Tuning an antibody against an EndoU nuclease domain

An arginine on one strand of the target is the landmark of this site. The antibody's first heavy-chain loop gathers around it and hydrogen bonds to its backbone, while an arginine from the third loop brings a like charge close. The target is a bacterial EndoU nuclease domain-containing protein from Bacillaceae, and the binder is an antibody Fv.

Target sequence: MEGNSKEGWKHIVDGHVIGKKGKTLFPKHMGEGEIKNLIMESVEKGGIRTKHPDGTMEYVYNPNKYGISEMITIVSKDGIIRTSYPTKGISVVTKQ

Starting design: VH: QITLKESGPTLVKPTQTLTLTCTFSGFLRSISSIQASWIRQPPGKALEWLASINYQDDKFYNPSLKSRLTVTKDTSKNQVVLTMTNMDPVDTATYYCARIFMDALDYWGQGTLVTVSS VL: DIQMTQSPSSLSTSVGDRVTITCRASQDIDDDLAWYQQKPGKAPKLLIYDADRLGSGVASRFSGSGSGTDFTFTISSLQPEDVATYFCQQSYDQAWTFGQGTKLEIK

In silico complex, binder last:
Amino acid sequence: MEGNSKEGWKHIVDGHVIGKKGKTLFPKHMGEGEIKNLIMESVEKGGIRTKHPDGTMEYVYNPNKYGISEMITIVSKDGIIRTSYPTKGISVVTKQ
Amino acid sequence: QITLKESGPTLVKPTQTLTLTCTFSGFLRSISSIQASWIRQPPGKALEWLASINYQDDKFYNPSLKSRLTVTKDTSKNQVVLTMTNMDPVDTATYYCARIFMDALDYWGQGTLVTVSS
Amino acid sequence: DIQMTQSPSSLSTSVGDRVTITCRASQDIDDDLAWYQQKPGKAPKLLIYDADRLGSGVASRFSGSGSGTDFTFTISSLQPEDVATYFCQQSYDQAWTFGQGTKLEIK
Repeated sequence: MEGNSKEGWKHIVDGHVIGKKGKTLFPKHMGEGEIKNLIMESVEKGGIRTKHPDGTMEYVYNPNKYGISEMITIVSKDGIIRTSYPTKGISVVTKQ
Repeated sequence: QITLKESGPTLVKPTQTLTLTCTFSGFLRSISSIQASWIRQPPGKALEWLASINYQDDKFYNPSLKSRLTVTKDTSKNQVVLTMTNMDPVDTATYYCARIFMDALDYWGQGTLVTVSS
Repeated sequence: DIQMTQSPSSLSTSVGDRVTITCRASQDIDDDLAWYQQKPGKAPKLLIYDADRLGSGVASRFSGSGSGTDFTFTISSLQPEDVATYFCQQSYDQAWTFGQGTKLEIK
């Protein structure tokens, strides 16, 4: 899931690791490997909240670790992870 | 399929407070993990963003209207509520709610026309 | 506020023609731009997000391009059902703004 500026790992880093104003951030203490493993876990163990007409799926997962209580992962119909981000948790902050 | 529907008064008098409710349906889960916006459009004019509410219940407001707006989310009812104080005839518009997805507005309600007149 | 300026304000062209609409931001907004279609009496519909990504269920004749301050929306071959007003919208900051709209008609 290396991706580019539009989807995949690079997109996740730009928006939710380094972050953009107004976006939730993965906790600073998480390394790249931990974030990638958590994202894969979210698809494996999470539940689908919404399936879009083009087959894109929204997974919701409650990992309850790293200070993250809830996260979302967006997956194409072909199984490609487009993006992922935490939504709730004691360590989840929104970039100012 | 996800649907959004705006509800509230269609006629208000100047100085009154407008309260609009957006009801979400068709989700497989509650709305606690979604973001939403309110947008308005005066007849024949451009869209104007009013307010947004994110996953953690943080609220963002159009700076020119901030003192008049309040947005809240009630996940138990799958609703997002907009309150706008001190209504004026220039606020006559169609009011939309929409879901924020991937930093865009992918699902919109049908809109409700709110007329402000004496 | 980040100001979004669309060009042209209105456009009249023929079925099958290529349509180009531009949107300019008053500052660099990266690729945080969406395009919406609004038909008379209807709510807007998302066509393009992140400047060049097609929305779910949107026809492939619609496309977007650009980054930074200058963005382009294209209909490769105009269809009768594409008569609408088109809006761009920036999501770069937390104070979202729309362009003024472009009204598209068929000759």

All structures and binding effects here are model predictions, so experiments might show something different. Binder residues are marked HC for heavy chain or LC for light chain, and unmarked residues belong to the target. Numbering is sequential along each chain, with no antibody scheme. Each round mutates the reference, meaning the best design so far, and is judged against it.

In round 1, histidine in place of HC Arg29 increases the binder's predicted affinity for the target. In this CDR-H1 position the arginine lies against Arg49. Histidine keeps that contact and also reaches Gly47, and the backbone of HC Ser33 gains a hydrogen bond to Glu70. A mostly neutral ring is plausibly a better neighbour for Arg49 than another positive charge. The mutant becomes the reference.

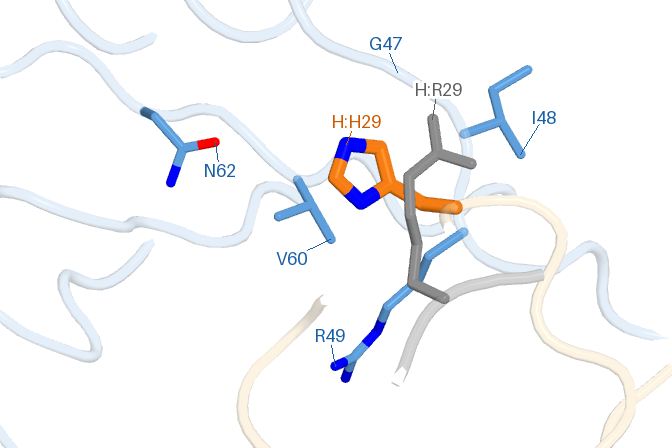
Histidine (orange) in place of HC Arg29 (gray), with target Gly47, Ile48, Arg49, Val60 and Asn62 in blue. The close-ups each come from a single predicted structure, whose polar contacts are dashed; the description keeps to bonds found in a majority of the models.

Round 2 puts phenylalanine in place of LC Asp32, and the predicted outcome for binding is a decline. The CDR-L1 aspartate forms a salt bridge with Lys20, whereas the ring can only rest against the lysine. HC Ser33 also loses its hydrogen bonding to Glu70, though it gains a bond to Arg49, so the cost may not be wholly local. The aspartate stays.

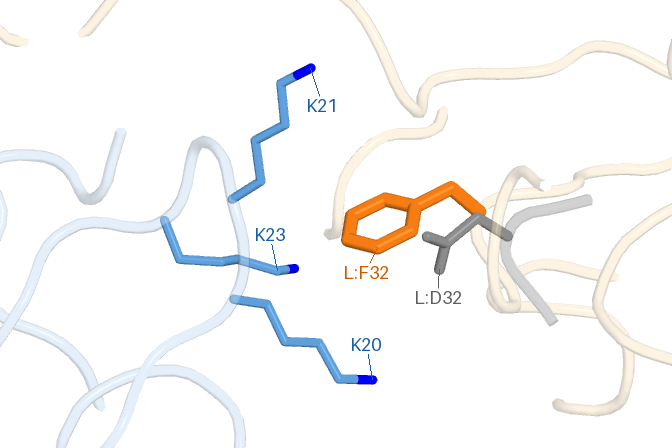
Phenylalanine in place of LC Asp32, with target Lys20, Lys21 and Lys23.

If valine goes in place of HC Ala36, histidine in place of HC Gln56 and tyrosine in place of LC Arg53, as in round 3, binding is expected to be better. HC position 36 makes no lasting target contact in either form. In CDR-H2, histidine preserves the glutamine's packing and hydrogen bond at Val92, adding contact with Thr24 and a hydrogen bond to Thr94. In CDR-L2, tyrosine trades a salt bridge with Glu7 for a hydrogen bond and lies against Arg82, where the arginine brought a like charge. Fuller packing and less repulsion could both help, but no single mutation can be credited. All three are carried forward.

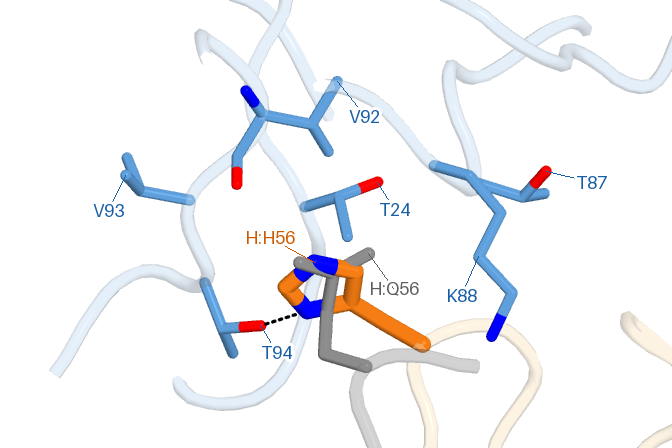
Histidine in place of HC Gln56, with target Thr24, Thr87, Lys88 and Val92 to Thr94.

The round 4 mutant, with serine in place of HC Asp106, looks like a wash in the prediction. It removes a CDR-H3 negative charge near Glu58, and HC Met102 and HC Tyr107 pick up contacts. However, HC Leu28 loses its backbone pairing with Arg49 and HC Ile2 leaves Thr50, so gains and losses may cancel. The reference is unchanged.

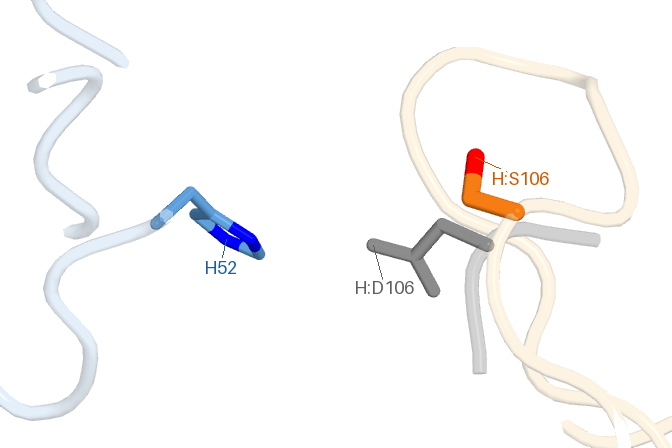
Serine in place of HC Asp106, with target His52.

For round 5, the model suggests that leucine in place of HC Phe101 hinders recognition of the target. This CDR-H3 ring spans His52, Glu58 and Ile74 on the target's strands, and leucine reaches only Glu58. Hydrophobicity alone seems insufficient on a patch that suits a broad, flat side chain. Phenylalanine is retained.

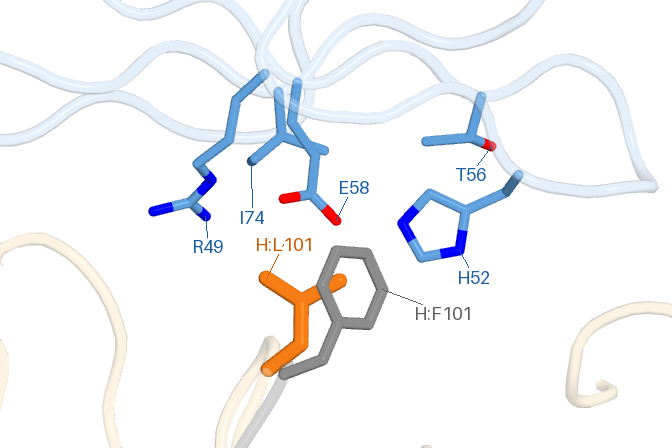
Leucine in place of HC Phe101, with target Arg49, His52, Thr56, Glu58 and Ile74.

In round 6, aspartate in place of LC Tyr92 has essentially no effect on predicted binding. The CDR-L3 tyrosine has no stable partner on the target, while the aspartate forms a salt bridge with Lys20, as does LC Asp32 in this mutant. Surface ion pairs often repay little more than the cost of shedding water, which may be the case here. The mutation is not kept.

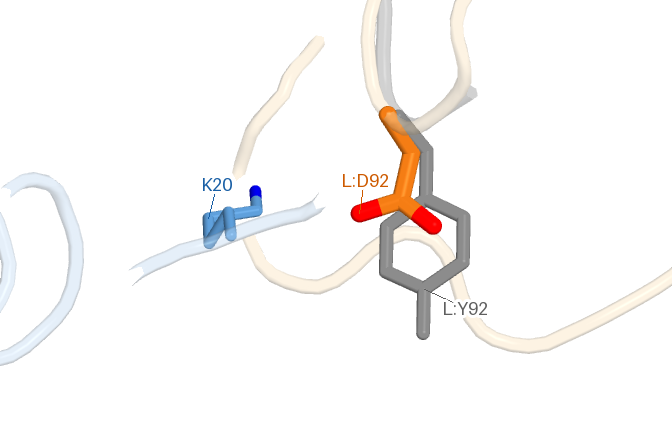
Aspartate in place of LC Tyr92, with target Lys20.

In round 7, glutamate in place of LC Asp52 decreases the binder's computed affinity. Either acid pairs with Lys6 from CDR-L2, so the local contact does not explain the result. Other contacts shift both ways, and the losses include hydrogen bonds from HC Ser32 to Glu70 and from HC His56 to Val92. The reference keeps its aspartate.

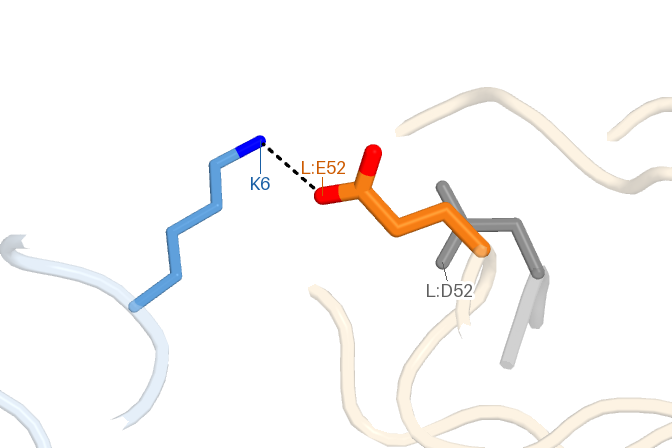
Glutamate in place of LC Asp52, with target Lys6.

Round 8 brings threonine in place of HC His56, and the modelled outcome is a decline in binding. Threonine still hydrogen bonds to Thr94, but gives up the packing against Thr24 and Val92 and the bond to the Val92 backbone. The short, branched side chain probably cannot reach across this stretch. Histidine remains.

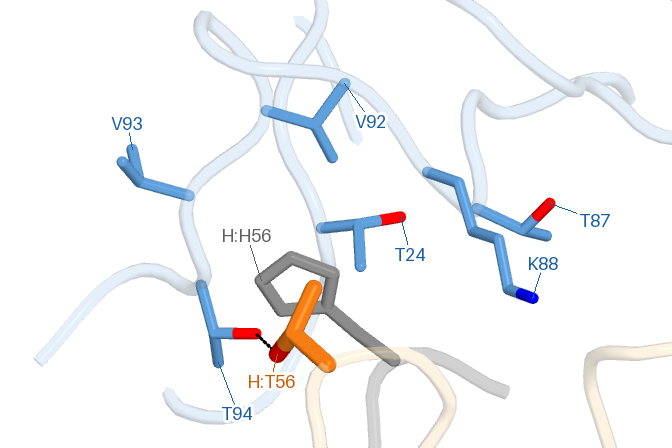
Threonine in place of HC His56, with target Thr24, Thr87, Lys88 and Val92 to Thr94.

With asparagine in place of HC Ser32, tyrosine in place of HC Asp57 and lysine in place of LC Tyr53 in round 9, binding is expected to be poorer. The serine's hydrogen bond to Glu70 fades to a glancing contact, and the aspartate's salt bridge with Lys88 disappears. The new lysine only grazes Glu7, where LC Tyr53 lay across Lys6, Glu7 and Arg82. Each site gives something up, so the blame cannot be apportioned. None of the three is kept.

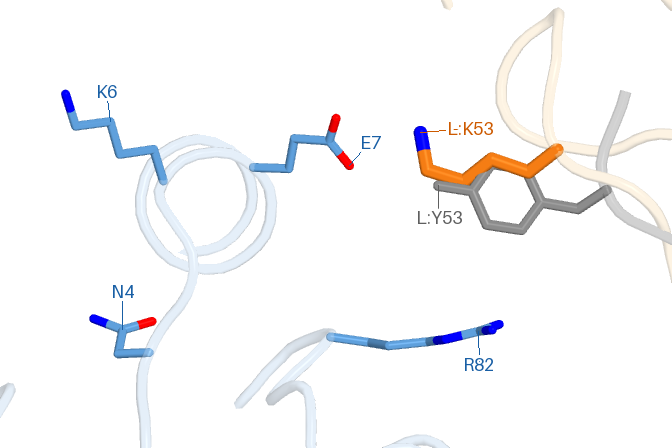
Lysine in place of LC Tyr53, with target Asn4, Lys6, Glu7 and Arg82.

Round 10 combines glycine in place of LC Asp31, serine in place of LC Asp32 and threonine in place of LC Ser56, and honestly, the modelled mutant looks like a step backward. CDR-L1 loses a salt bridge with Lys6 and a faint contact with Lys20. In CDR-L2, threonine settles against His52 and Pro53, abandoning the serine's hydrogen bond to the Asp54 backbone. The HC Asp57 bridge to Lys88 also goes. Any of these losses could matter, and the reference stands.

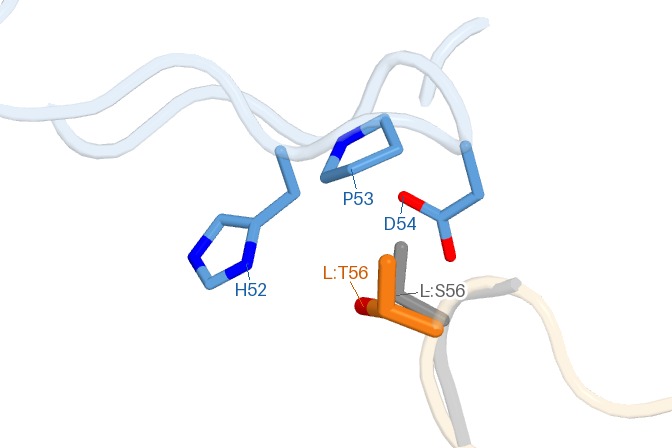
Threonine in place of LC Ser56, with target His52, Pro53 and Asp54.

In round 11, the model suggests that asparagine in place of HC Asp58 leaves recognition about the same. Both CDR-H2 side chains touch Thr94 and hydrogen bond to it, while nearby hydrogen bonds reshuffle. This position appears to work without its charge, as suits a neutral hydroxyl partner. The aspartate stays.

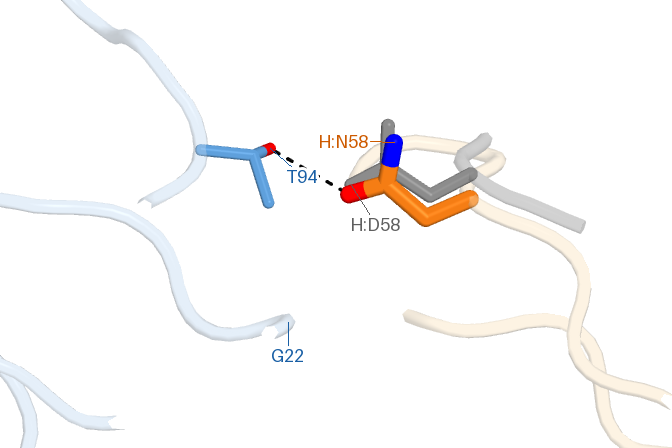
Asparagine in place of HC Asp58, with target Gly22 and Thr94.

In round 12, serine in place of HC His29, tyrosine in place of HC Ser33 and serine in place of HC Phe60 together weaken predicted binding. The tyrosine finds packing against Arg49, Val60 and Ile72, but lacks the old hydrogen bond to Arg49. HC Ser29 merely brushes that arginine, and HC Ser60 loses the ring's contact with Gly22. HC Phe27 also leaves Arg49, and the backbone bond from HC Leu28 breaks. A loosened CDR-H1 is a reasonable reading, though the mutations are not separated. All are discarded.

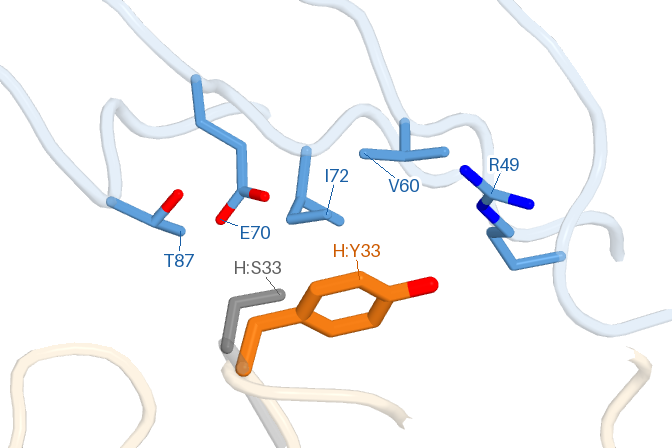
Tyrosine in place of HC Ser33, with target Arg49, Val60, Glu70, Ile72 and Thr87.

In round 13, glycine in place of HC Asp57 decreases predicted affinity. The CDR-H2 salt bridge with Lys88 vanishes, along with the hydrogen bond from the HC Tyr55 backbone to the same lysine. HC Ser32 picks up a bond to Lys88, apparently without making up the difference. The acid probably matters here, although glycine may also make the loop too flexible. Aspartate is retained.

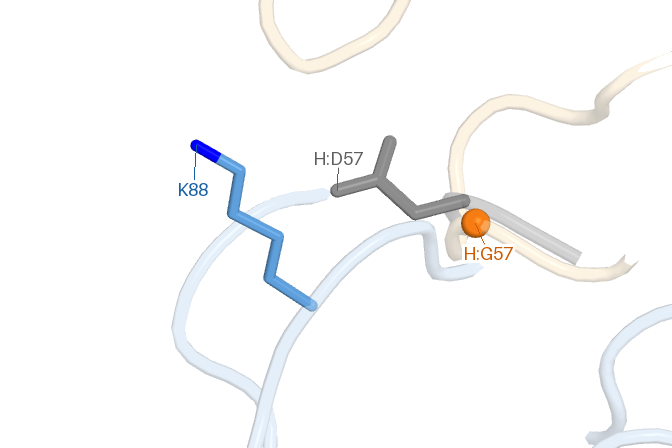
Glycine in place of HC Asp57, with target Lys88.

Round 14 puts glutamate in place of HC Gln35, and the predicted outcome for binding is an improvement. Both CDR-H1 residues only skim Tyr85, and HC Ser33 loses its hydrogen bond to Arg49, so the contacts offer no explanation. Longer-range attraction to a site rich in lysine and arginine is one possibility. This mutant becomes the reference.

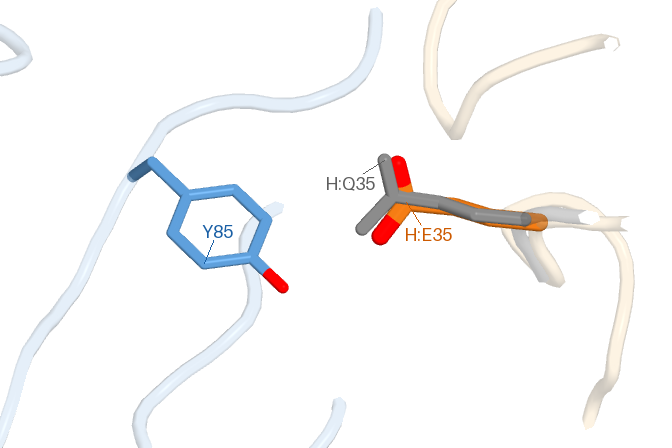
Glutamate in place of HC Gln35, with target Tyr85.

If aspartate goes in place of LC Tyr92 on this new reference, as in round 15, binding is expected to be comparable. Once again a position with no stable contact gains a salt bridge to Lys20, and LC Asp32 joins in. Seeing this in two backgrounds suggests that extra charge pairing at Lys20 is worth little. Tyrosine stays.

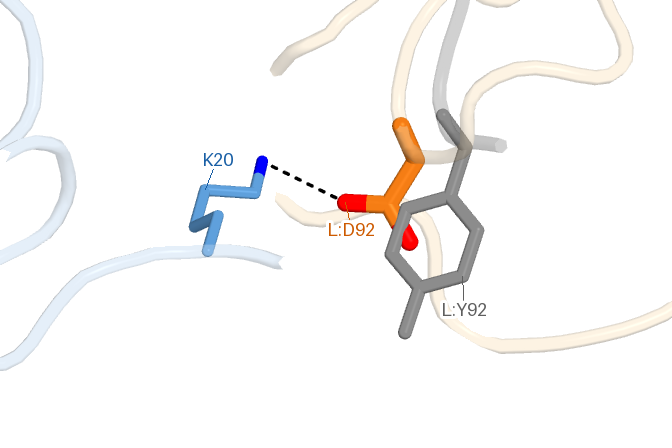
Aspartate in place of LC Tyr92, shown beside target Lys20.

The round 16 mutant, with arginine in place of LC Ser56, looks like a step backward in the model. Serine nestles against Asp54 and hydrogen bonds to its backbone. Arginine lies against Pro53 instead and forms no salt bridge with the aspartate. Threonine also lost the backbone bond in round 10, which suggests that this target loop suits a small, unbranched hydroxyl side chain. Serine is retained.

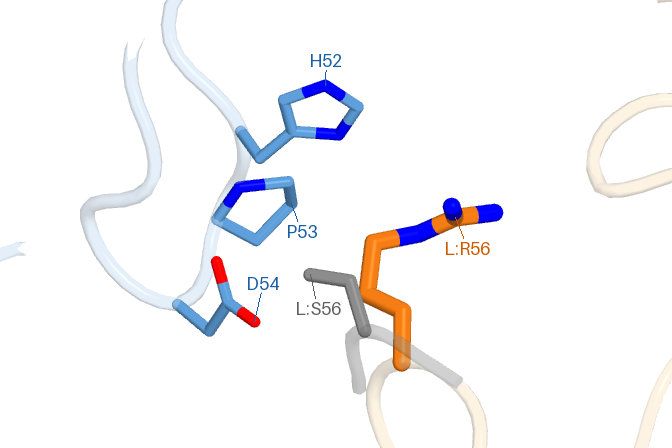
Arginine in place of LC Ser56, with target His52, Pro53 and Asp54.

For round 17, the model suggests that glutamine in place of HC His56, a return to the starting residue, does not appreciably affect recognition. The histidine's packing and hydrogen bonds give way to fleeting contacts around Thr24, Val92 and Thr94. CDR-H1 shifts too, with HC His29 and HC Ile31 now meeting Val60, which may compensate. Since threonine fared worse here, a polar side chain with enough reach may matter more than the ring. The reference keeps histidine.

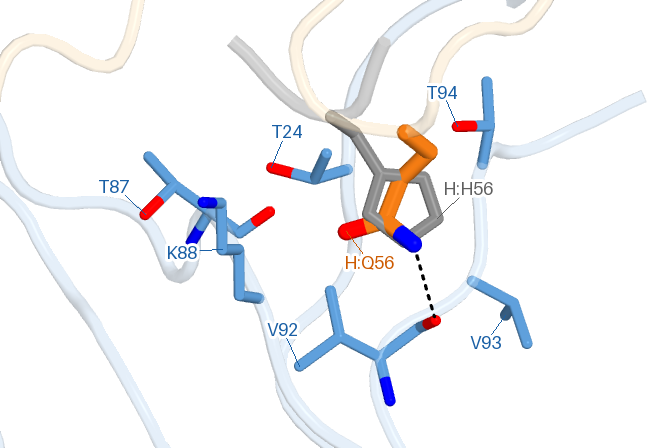
Glutamine in place of HC His56, with target Thr24, Thr87, Lys88 and Val92 to Thr94.

In round 18, threonine in place of LC Tyr53 has no clear effect on computed binding. In the current reference the tyrosine rests on Arg82. Threonine scarcely reaches Arg82 or Lys6, while LC Asp31 gains a salt bridge with Lys6. The ring therefore seems dispensable, but the mutation brings no gain and is not kept.

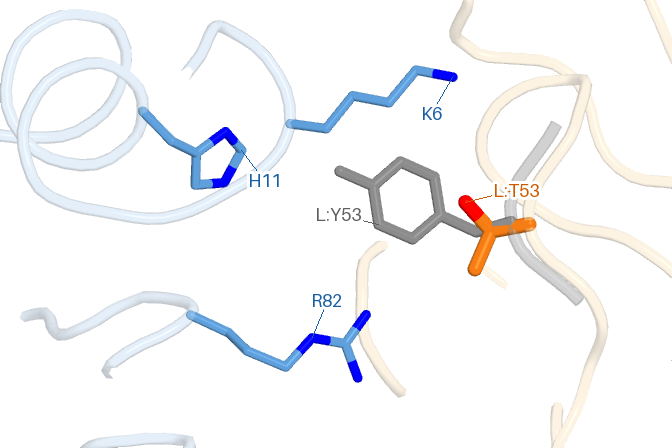
Threonine in place of LC Tyr53, with target Lys6, His11 and Arg82.

The best design overall is the reference from round 14, carrying HC His29, HC Glu35, HC Val36, HC His56 and LC Tyr53. It is predicted to bind far better than the starting design, and its interface is modelled with confidence.

Final design: VH: QITLKESGPTLVKPTQTLTLTCTFSGFLHSISSIEVSWIRQPPGKALEWLASINYHDDKFYNPSLKSRLTVTKDTSKNQVVLTMTNMDPVDTATYYCARIFMDALDYWGQGTLVTVSS VL: DIQMTQSPSSLSTSVGDRVTITCRASQDIDDDLAWYQQKPGKAPKLLIYDADYLGSGVASRFSGSGSGTDFTFTISSLQPEDVATYFCQQSYDQAWTFGQGTKLEIK

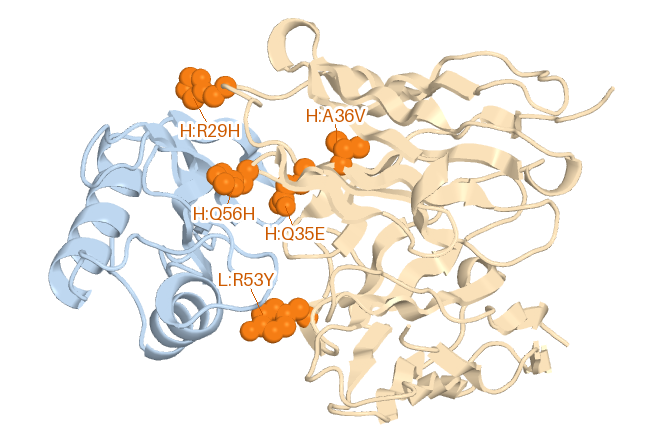
The whole final complex, with the target in pale blue, the binder in pale orange and side chains that differ from the start as orange spheres.

The predictions favor an interface carried mainly by the heavy chain. Around Arg49, they favor packing from HC Phe27 and HC Leu28, the leucine's backbone hydrogen bond, and histidine over arginine at HC position 29. They favor an aromatic ring at HC position 101 to cover His52, Glu58 and Ile74. In CDR-H2, where HC Tyr55 lies across Thr24, Tyr85 and Thr87, they prefer histidine or glutamine at HC position 56 and an acid at HC position 57 for Lys88, and accept either aspartate or asparagine at HC position 58. Glutamate is preferred to glutamine at HC position 35, for reasons the contacts leave open.

On the light chain, the predictions favor aspartates at LC positions 32 and 52 and serine at LC position 56, while neutral tyrosine and threonine serve about equally at LC position 53. They give no clear reward for another salt bridge to Lys20. The changes they argue against are shrinking HC Phe101 or HC His56, stripping away the side chain of HC Asp57, and putting bulky residues where LC Asp32 and LC Ser56 meet the target's loops.